Q: The target is an anti-sigma regulatory factor, a Ser/Thr protein kinase from Actinokineospora: MLRIEILARAEDVAVVRAALRAWLTVRRVAAEVVDAILIGVGEAVANAVEHAYLGTAPGPVIVCAHELNTVAGTRNLRFTVTDHGRWREPTDHPTERLSVRGRGLVLLRALSDAVRVDRSACTTGTTVVADFRTPAAQDQVVDHA
The starting design is a 63-residue minibinder: RRRFPLPFELVFRRRPRGDDGEPEFAFRILFEVTVADADDFRRFLRFREFLLALVRRYRRRRR

This is the structural model for those sequences.
Amino acid sequence: MLRIEILARAEDVAVVRAALRAWLTVRRVAAEVVDAILIGVGEAVANAVEHAYLGTAPGPVIVCAHELNTVAGTRNLRFTVTDHGRWREPTDHPTERLSVRGRGLVLLRALSDAVRVDRSACTTGTTVVADFRTPAAQDQVVDHA
Amino acid sequence: RRRFPLPFELVFRRRPRGDDGEPEFAFRILFEVTVADADDFRRFLRFREFLLALVRRYRRRRR
């Protein structure tokens, strides 16, 4: 499990990318899957940094990475990107609404195996949840004495 | 047989360059490895060393 908390400042996004890359590399995730994760999760982080706290002081952006149980020889890696901000609500202006929805998570949706967006009923904020599945390659052999 | 969680937490605070006040929160990183053998422990150490090196590099950027 990995948890990274930053303030929503563009200059601190690099910490998230560097820590995620290292965490995935140490877990021996294939390079092309690492690249897909960094691009997709990076998009979600950038969106939170740019949009969650508009007009206010920067608030937290929290990235979690979990490796879920392997099922049928397939590793499942889950990433969450959480903010406590208020995203812009849809307006009567159709172009603005389409722009927010149409550009939010294009790369993450294209590169991941599953994406959902959860909004807390109890607190302000949004959580993006993304799953990446990859074959379980060499890790089991190393653990078997 | 024994499997145990081994956590590591790092909190980095940064003093703004033109400011001699209290250091401000910049980022927090928490990770945990469930350790069952020496390979798990080496994975924990390798990632910990990377995070410490990252903090040193980030500090030198003056942010």
Where do they meet?

A: The binder's second strand pairs with the target strand running from Met1 to Leu7. The binder's helix lies along a target helix bearing Val15, Ala18, Ala22, Trp23 and Val26, and binder Arg14 forms salt bridges with target Glu11 and Asp12. All structures and outcomes here are computed, not measured.

Q: Is A26K+R43I predicted to strengthen or weaken binding?

A: Predicted to weaken it greatly, so the start remains the working design. Binder Ala26 only grazes the target, whereas Lys26 forms salt bridges with target Glu11 and Asp12. Binder Arg14 loses those same partners, suggesting that the lysine competes with it. Binder Ile43 rests on target Val26, as the arginine does.

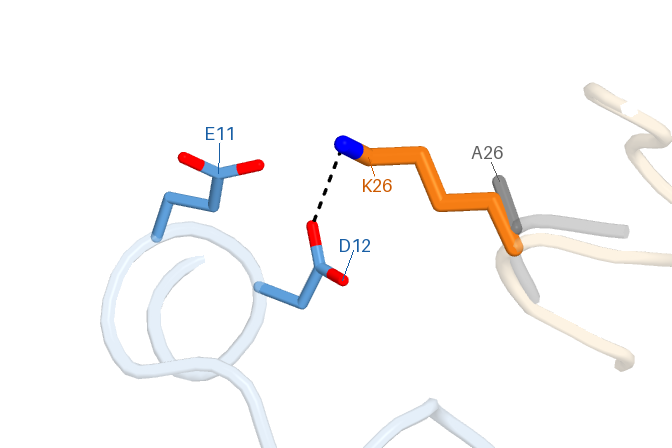
A26K beside target Glu11 and Asp12, with the old side chain gray, the new one orange and target residues blue. These views use one predicted model apiece and draw its polar contacts as dashes; the text follows the consensus of the predictions, so the two can differ.

Q: Does A38E+F47L bind more tightly than the working design?

A: Yes, it is predicted to, and it becomes the working design. In the binder's helix, Leu47 keeps the phenylalanine's contacts with target Ala22 and Trp23 but not Leu2. Position 38 has no lasting target contact either way. Leucine may fit more easily between the helices, though neither mutation can be credited alone.

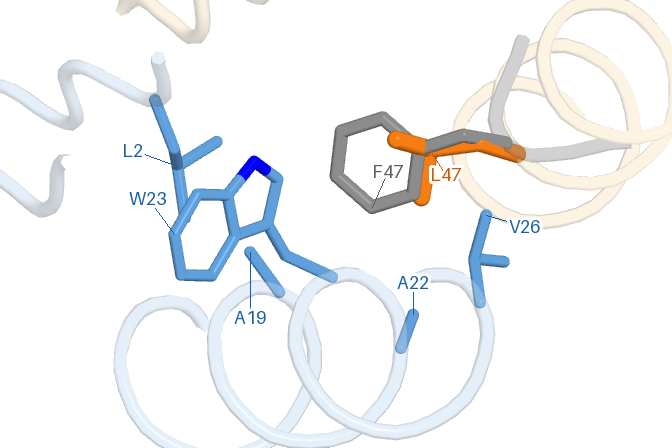
F47L among target Leu2, Ala19, Ala22, Trp23 and Val26.

Q: What is your verdict on L30T+R43Q: a help, a hindrance or neither?

A: A predicted help, and both mutations carry forward. Binder Thr30 keeps the backbone hydrogen bond to target Arg3, and threonine generally suits strands. Binder Gln43 stays against target Val26 and adds a hydrogen bond to target Arg27, plausibly a better neighbor for a neutral amide than for another arginine. Either mutation could be responsible.

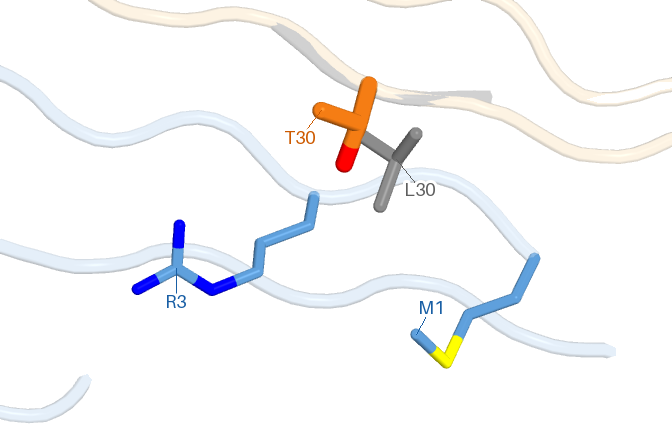
L30T beside target Met1 and Arg3.

Q: Is L6A+F27L something I'd regret ordering?

A: Probably; predicted binding gets far worse. In the working design, binder Phe27 lies against target Ile6 and Val15, while binder Leu6 has no stable target contact. The variant cannot be placed reliably on the target, so there are no new contacts to explain the loss.

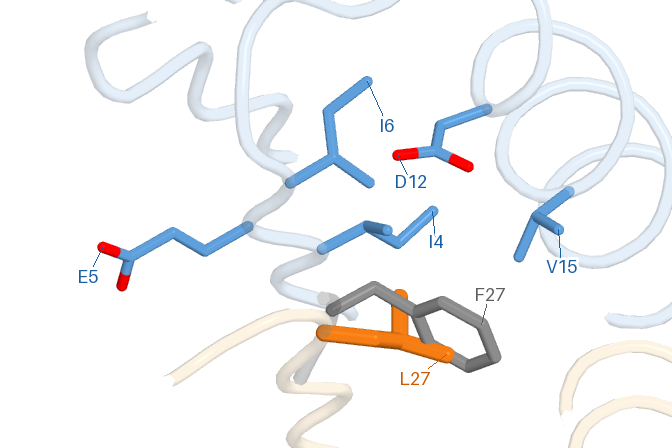
F27L with target Ile4, Glu5, Ile6, Asp12 and Val15.

Q: Should D20P+F27L strengthen or weaken binding?

A: It is predicted to weaken it sharply. Binder Leu27 reaches target Val15 but no longer Ile6, and binder Arg14 loses its salt bridges. The binder's helix gains contacts with target Asp12, Ala19 and Val26, apparently without compensating. Position 20, in a binder loop, has no steady partner before or after, although proline could act indirectly.

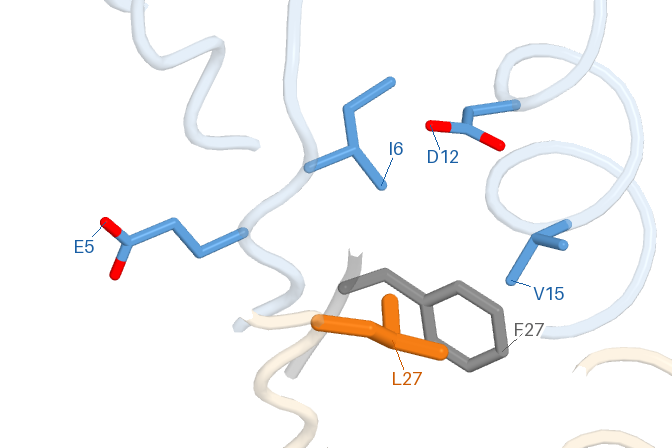
F27L with target Glu5, Ile6, Asp12 and Val15.

Q: Does E49R+Y58F bind more tightly than the working design?

A: No, predicted binding is essentially unchanged, and the mutations are not kept. Binder Phe58 retains the tyrosine's contact with target Val15 and adds Ala14, so the hydroxyl seems dispensable. Binder position 49 does not engage the target consistently with either charge.

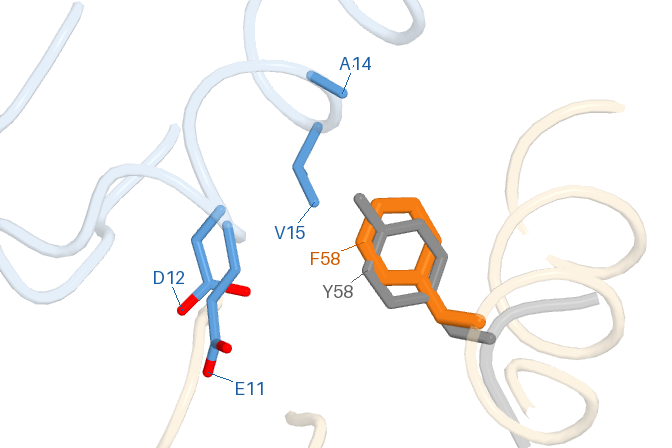
Y58F near target Glu11, Asp12, Ala14 and Val15.

Q: Is F27L+R46E a help, a hindrance or neither?

A: A hindrance, by prediction. Binder Leu27 again holds target Val15 and loses Ile6, suggesting that leucine is too small to span the target's strand and helix. Binder position 46 touches target Val26 as either arginine or glutamate, and binder Leu54 picks up target Ala19.

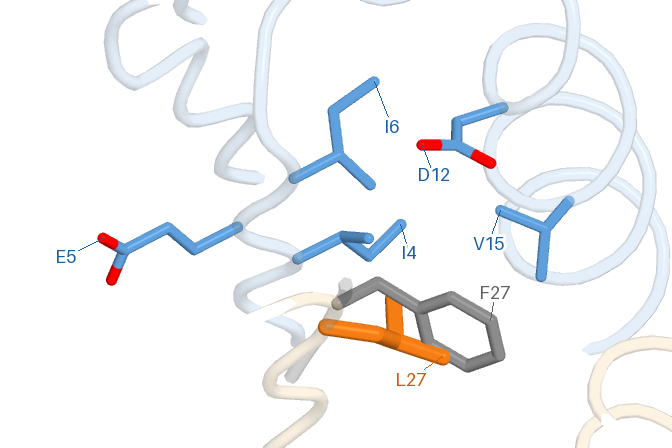
F27L beside target Ile4, Glu5, Ile6, Asp12 and Val15.

Q: Would I regret ordering R17P+R62N?

A: Not really; predicted binding is about the same, and the working design stands. Binder Asn62 gives up the arginine's salt bridge with target Glu11, which therefore looks nonessential. Binder loop position 17 has no regular target contact in either form. Binder Arg46 also comes near the similarly charged target Arg28, with no evident net cost.

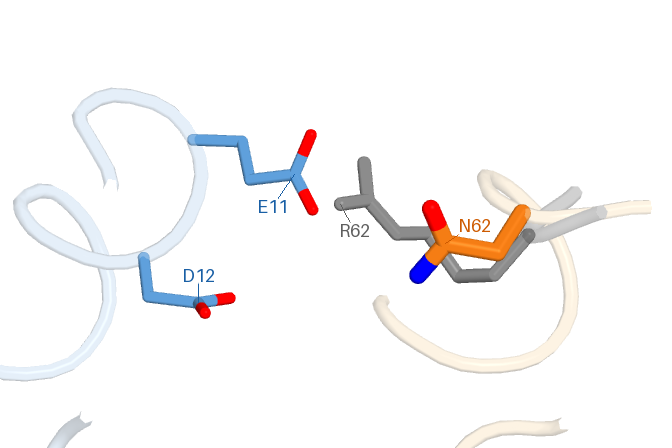
R62N near target Glu11 and Asp12.

Q: Is F25I+T30I expected to strengthen or weaken binding?

A: Expected to weaken it. Binder Phe25 covers target Glu5 and Leu7, whereas Ile25 only brushes Leu7. Binder Ile30 keeps the backbone bond to target Arg3 and adds packing against it, while binder Arg28 moves away from that arginine and settles against target Glu5. Losing the ring may outweigh these gains.

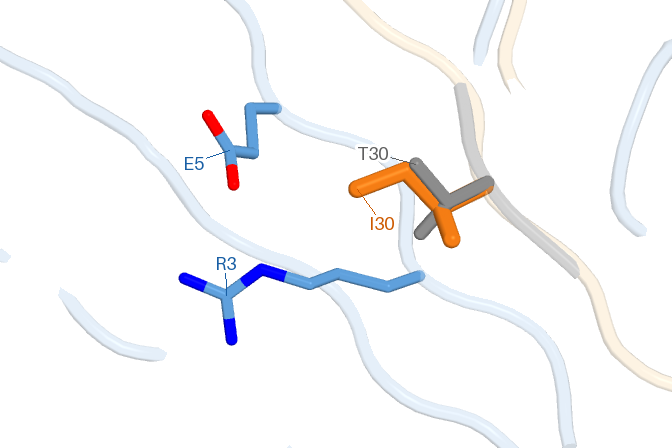
T30I beside target Arg3 and Glu5.

Q: Does F31Y+L45E hold the target more tightly than the working design?

A: No; modelled binding is much weaker. Binder Phe31 sits on target Leu2, and Tyr31 also reaches Met1 and Trp23, but binder Ile29 comes off target Ile4. Accommodating the hydroxyl may disturb the neighboring strand packing. Binder position 45 has no persistent target contact, though glutamate there might affect the fold.

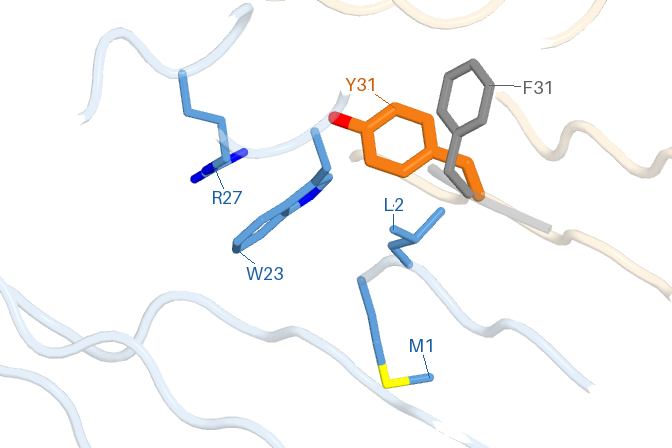
F31Y among target Met1, Leu2, Trp23 and Arg27.

Q: How do you judge A26V+F31A: help, hindrance or neither?

A: A predicted hindrance. Binder Ala26 makes a backbone hydrogen bond to target Leu7 in the working design. Val26 loses it, and binder Arg14 loses its salt bridges, as it does with Lys26, hinting that space here is tight. Binder Ala31 scarcely reaches target Leu2, which the phenylalanine rests on.

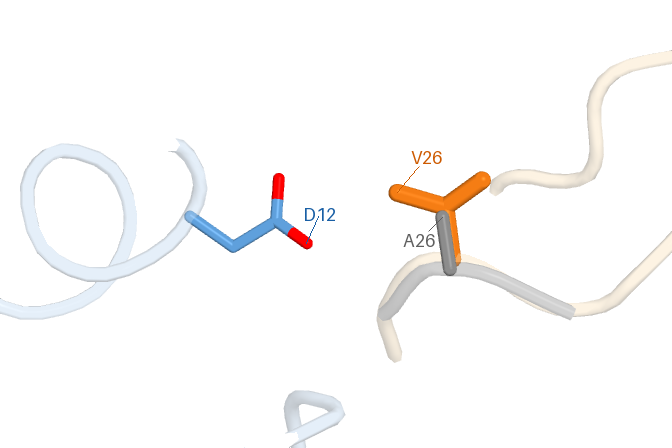
A26V beside target Asp12.

Q: Binding-wise, would I regret T30V+L51V?

A: Probably; the prediction is far worse. In the working design, binder Thr30 bonds through its backbone to target Arg3, and binder Leu51 meets target Ala19. No dependable arrangement emerges for the variant, so the cause is unclear. Valine is shorter than leucine and less suited to helices, which might matter at position 51.

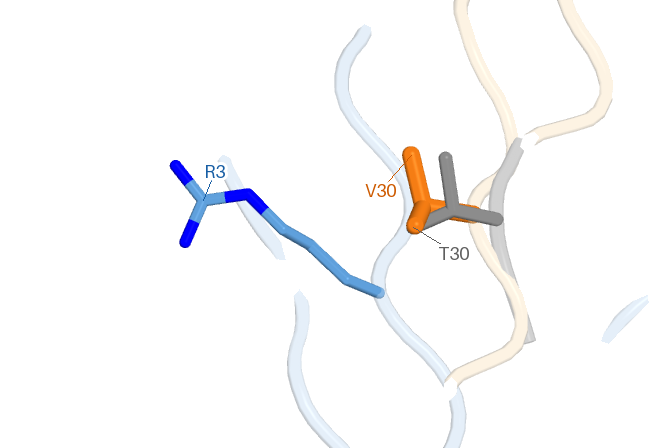
T30V beside target Arg3.

Q: Is F27L+F31Y predicted to strengthen or weaken binding?

A: Predicted to weaken it severely. Binder Leu27 loses target Ile6, and the salt bridges from binder Arg14 disappear. Binder Tyr31 adds target Trp23 to its Leu2 contact, but binder Ile29 again leaves target Ile4. Extra packing by binder Leu54 and Tyr58 does not appear to make up for the disturbed strand.

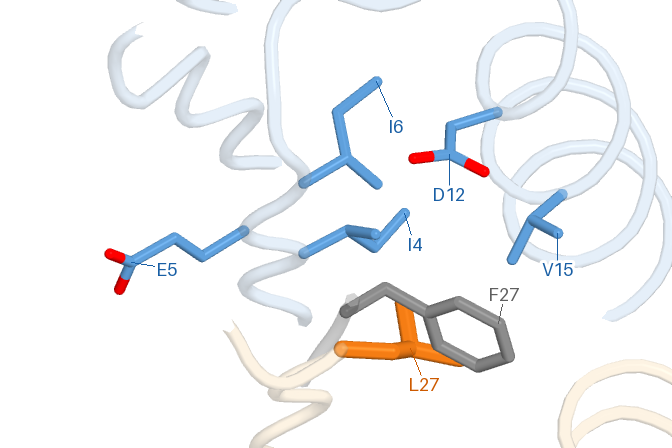
F27L among target Ile4, Glu5, Ile6, Asp12 and Val15.

Q: Does F31A+L47F bind more tightly than the working design?

A: No; computed binding is far weaker. Binder Ala31 largely loses touch with target Leu2, while Phe47 meets the same target Ala22, Trp23 and Val26 as the working design's leucine. Binder Ile29 trades target Ile4 for Ala19, and binder Gln43 loses its bond to target Arg27. A ring at 47 apparently cannot replace the one at 31.

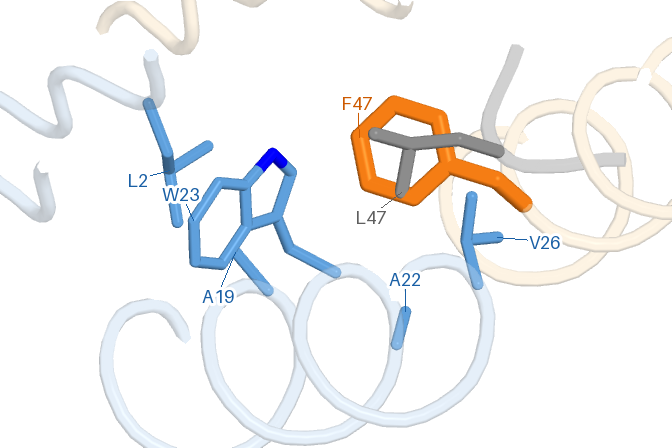
L47F among target Leu2, Ala19, Ala22, Trp23 and Val26.

Q: Would F25L+F31M help, hinder or do neither?

A: It is predicted to hinder, by a wide margin. Binder Leu25 keeps target Glu5 but loses Leu7. Binder Met31 still touches target Leu2, yet the bond from binder Gln43 to target Arg27 is gone. Both replacements are hydrophobic, so ring shape probably matters at one or both positions.

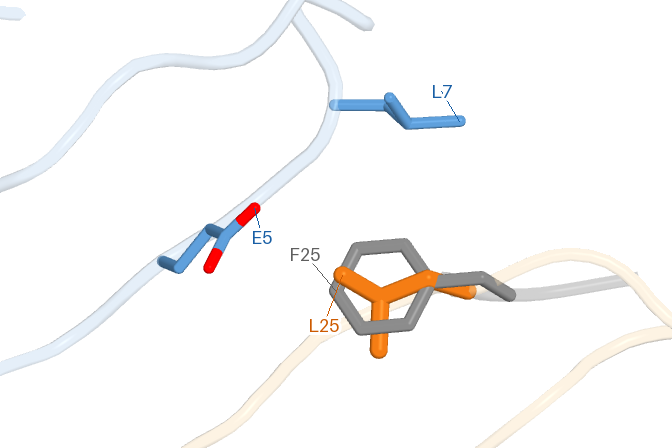
F25L beside target Glu5 and Leu7.

Q: Is D39E+L54Y an order I'd regret?

A: Probably; expected binding falls steeply. In the working design, binder Asp39 forms a salt bridge with target Arg28, and binder Leu54 sits against target Ala18. Tyrosine may be too bulky where the helices meet, but the variant's placement is too uncertain to show that.

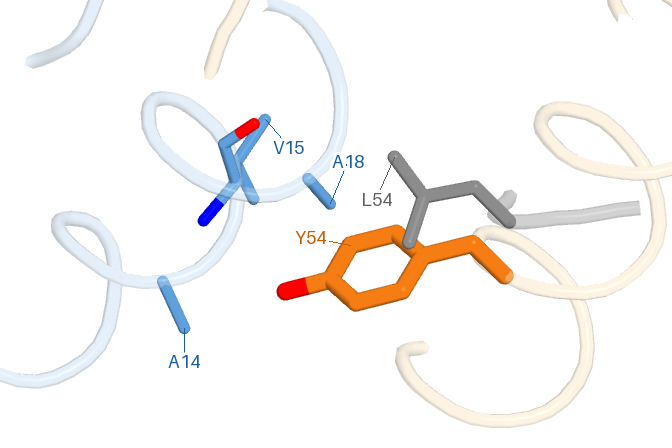
L54Y near target Ala14, Val15 and Ala18.

Q: Should I expect F27N+R28H to strengthen or weaken binding?

A: It is predicted to weaken it greatly, with no trustworthy bound structure. Asparagine puts a small polar group where binder Phe27 meets the hydrophobic target Ile6 and Val15. Binder Arg28, though close to target Arg3, holds target Glu5 by a backbone bond and a salt bridge. The shorter, mostly neutral histidine would probably forfeit that bridge.

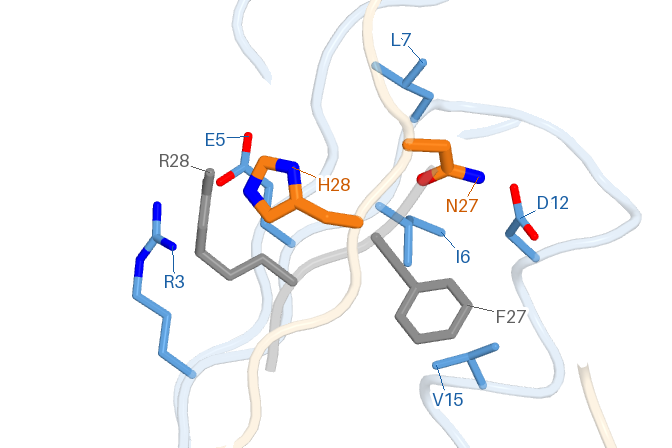
F27N+R28H laid onto the earlier design's pose, with target Arg3, Glu5, Ile6, Leu7, Asp12 and Val15.

Q: Does R28Y+L54V bind more tightly than the working design?

A: No; predicted binding is much weaker. Tyrosine cannot reproduce binder Arg28's salt bridge to target Glu5, and valine may fall short of target Ala18, which binder Leu54 reaches. Both explanations are tentative, because the variant has no reliable position on the target.

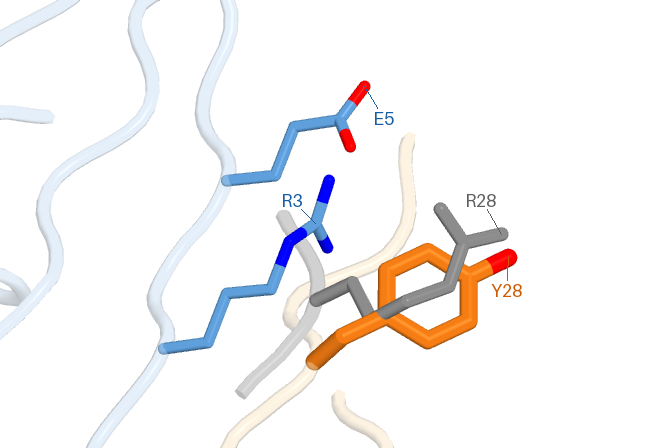
R28Y beside target Arg3 and Glu5.

Q: Which design comes out best overall?

A: The one carrying L30T+A38E+R43Q+F47L, which has a confidently modelled interface and is predicted to bind better than the start. Its sequence is: RRRFPLPFELVFRRRPRGDDGEPEFAFRITFEVTVADEDDFRQFLRLREFLLALVRRYRRRRR

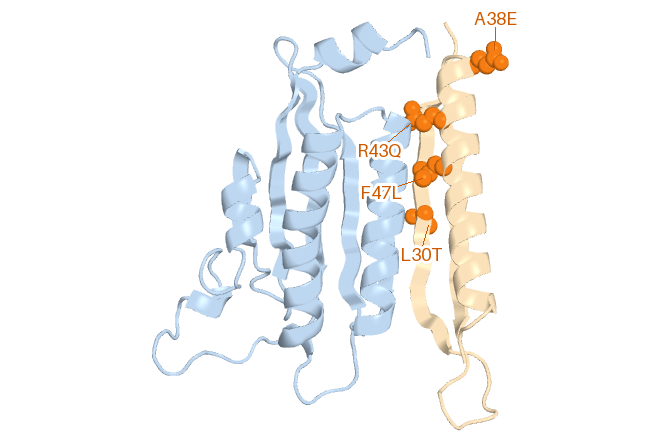
The whole final complex, with the target pale blue, the binder pale orange and the side chains that differ from the start as orange spheres.

Q: What does this target want from a binder?

A: The predictions favor a strand paired with target Met1 through Leu7 and backed by well-fitted hydrophobic side chains: binder Phe25 on target Leu7, Phe27 across target Ile6 and Val15, Ile29 on target Ile4, and Phe31 on target Leu2. They also favor keeping the small binder Ala26, along with binder Arg28 facing target Glu5 and binder Arg14 facing target Glu11 and Asp12.

Along the binder's helix, the favored design sets Leu47, Phe50, Leu51 and Leu54 against the target's alanine-rich surface and offers Gln43 to target Arg27. Leu47 arrives with Glu38, and Gln43 with Thr30, so their separate contributions are unknown. Binder positions 17, 49, 58 and 62 appear to tolerate the mutations tried.

The predictions argue against enlarging binder Ala26, replacing Arg28, Leu51 or Leu54, or exchanging the phenylalanines at 25, 27 and 31, even for similar residues. Every mutation comes in a pair, so these warnings are firmest at positions 27 and 31, where predicted binding falls with many different partner mutations.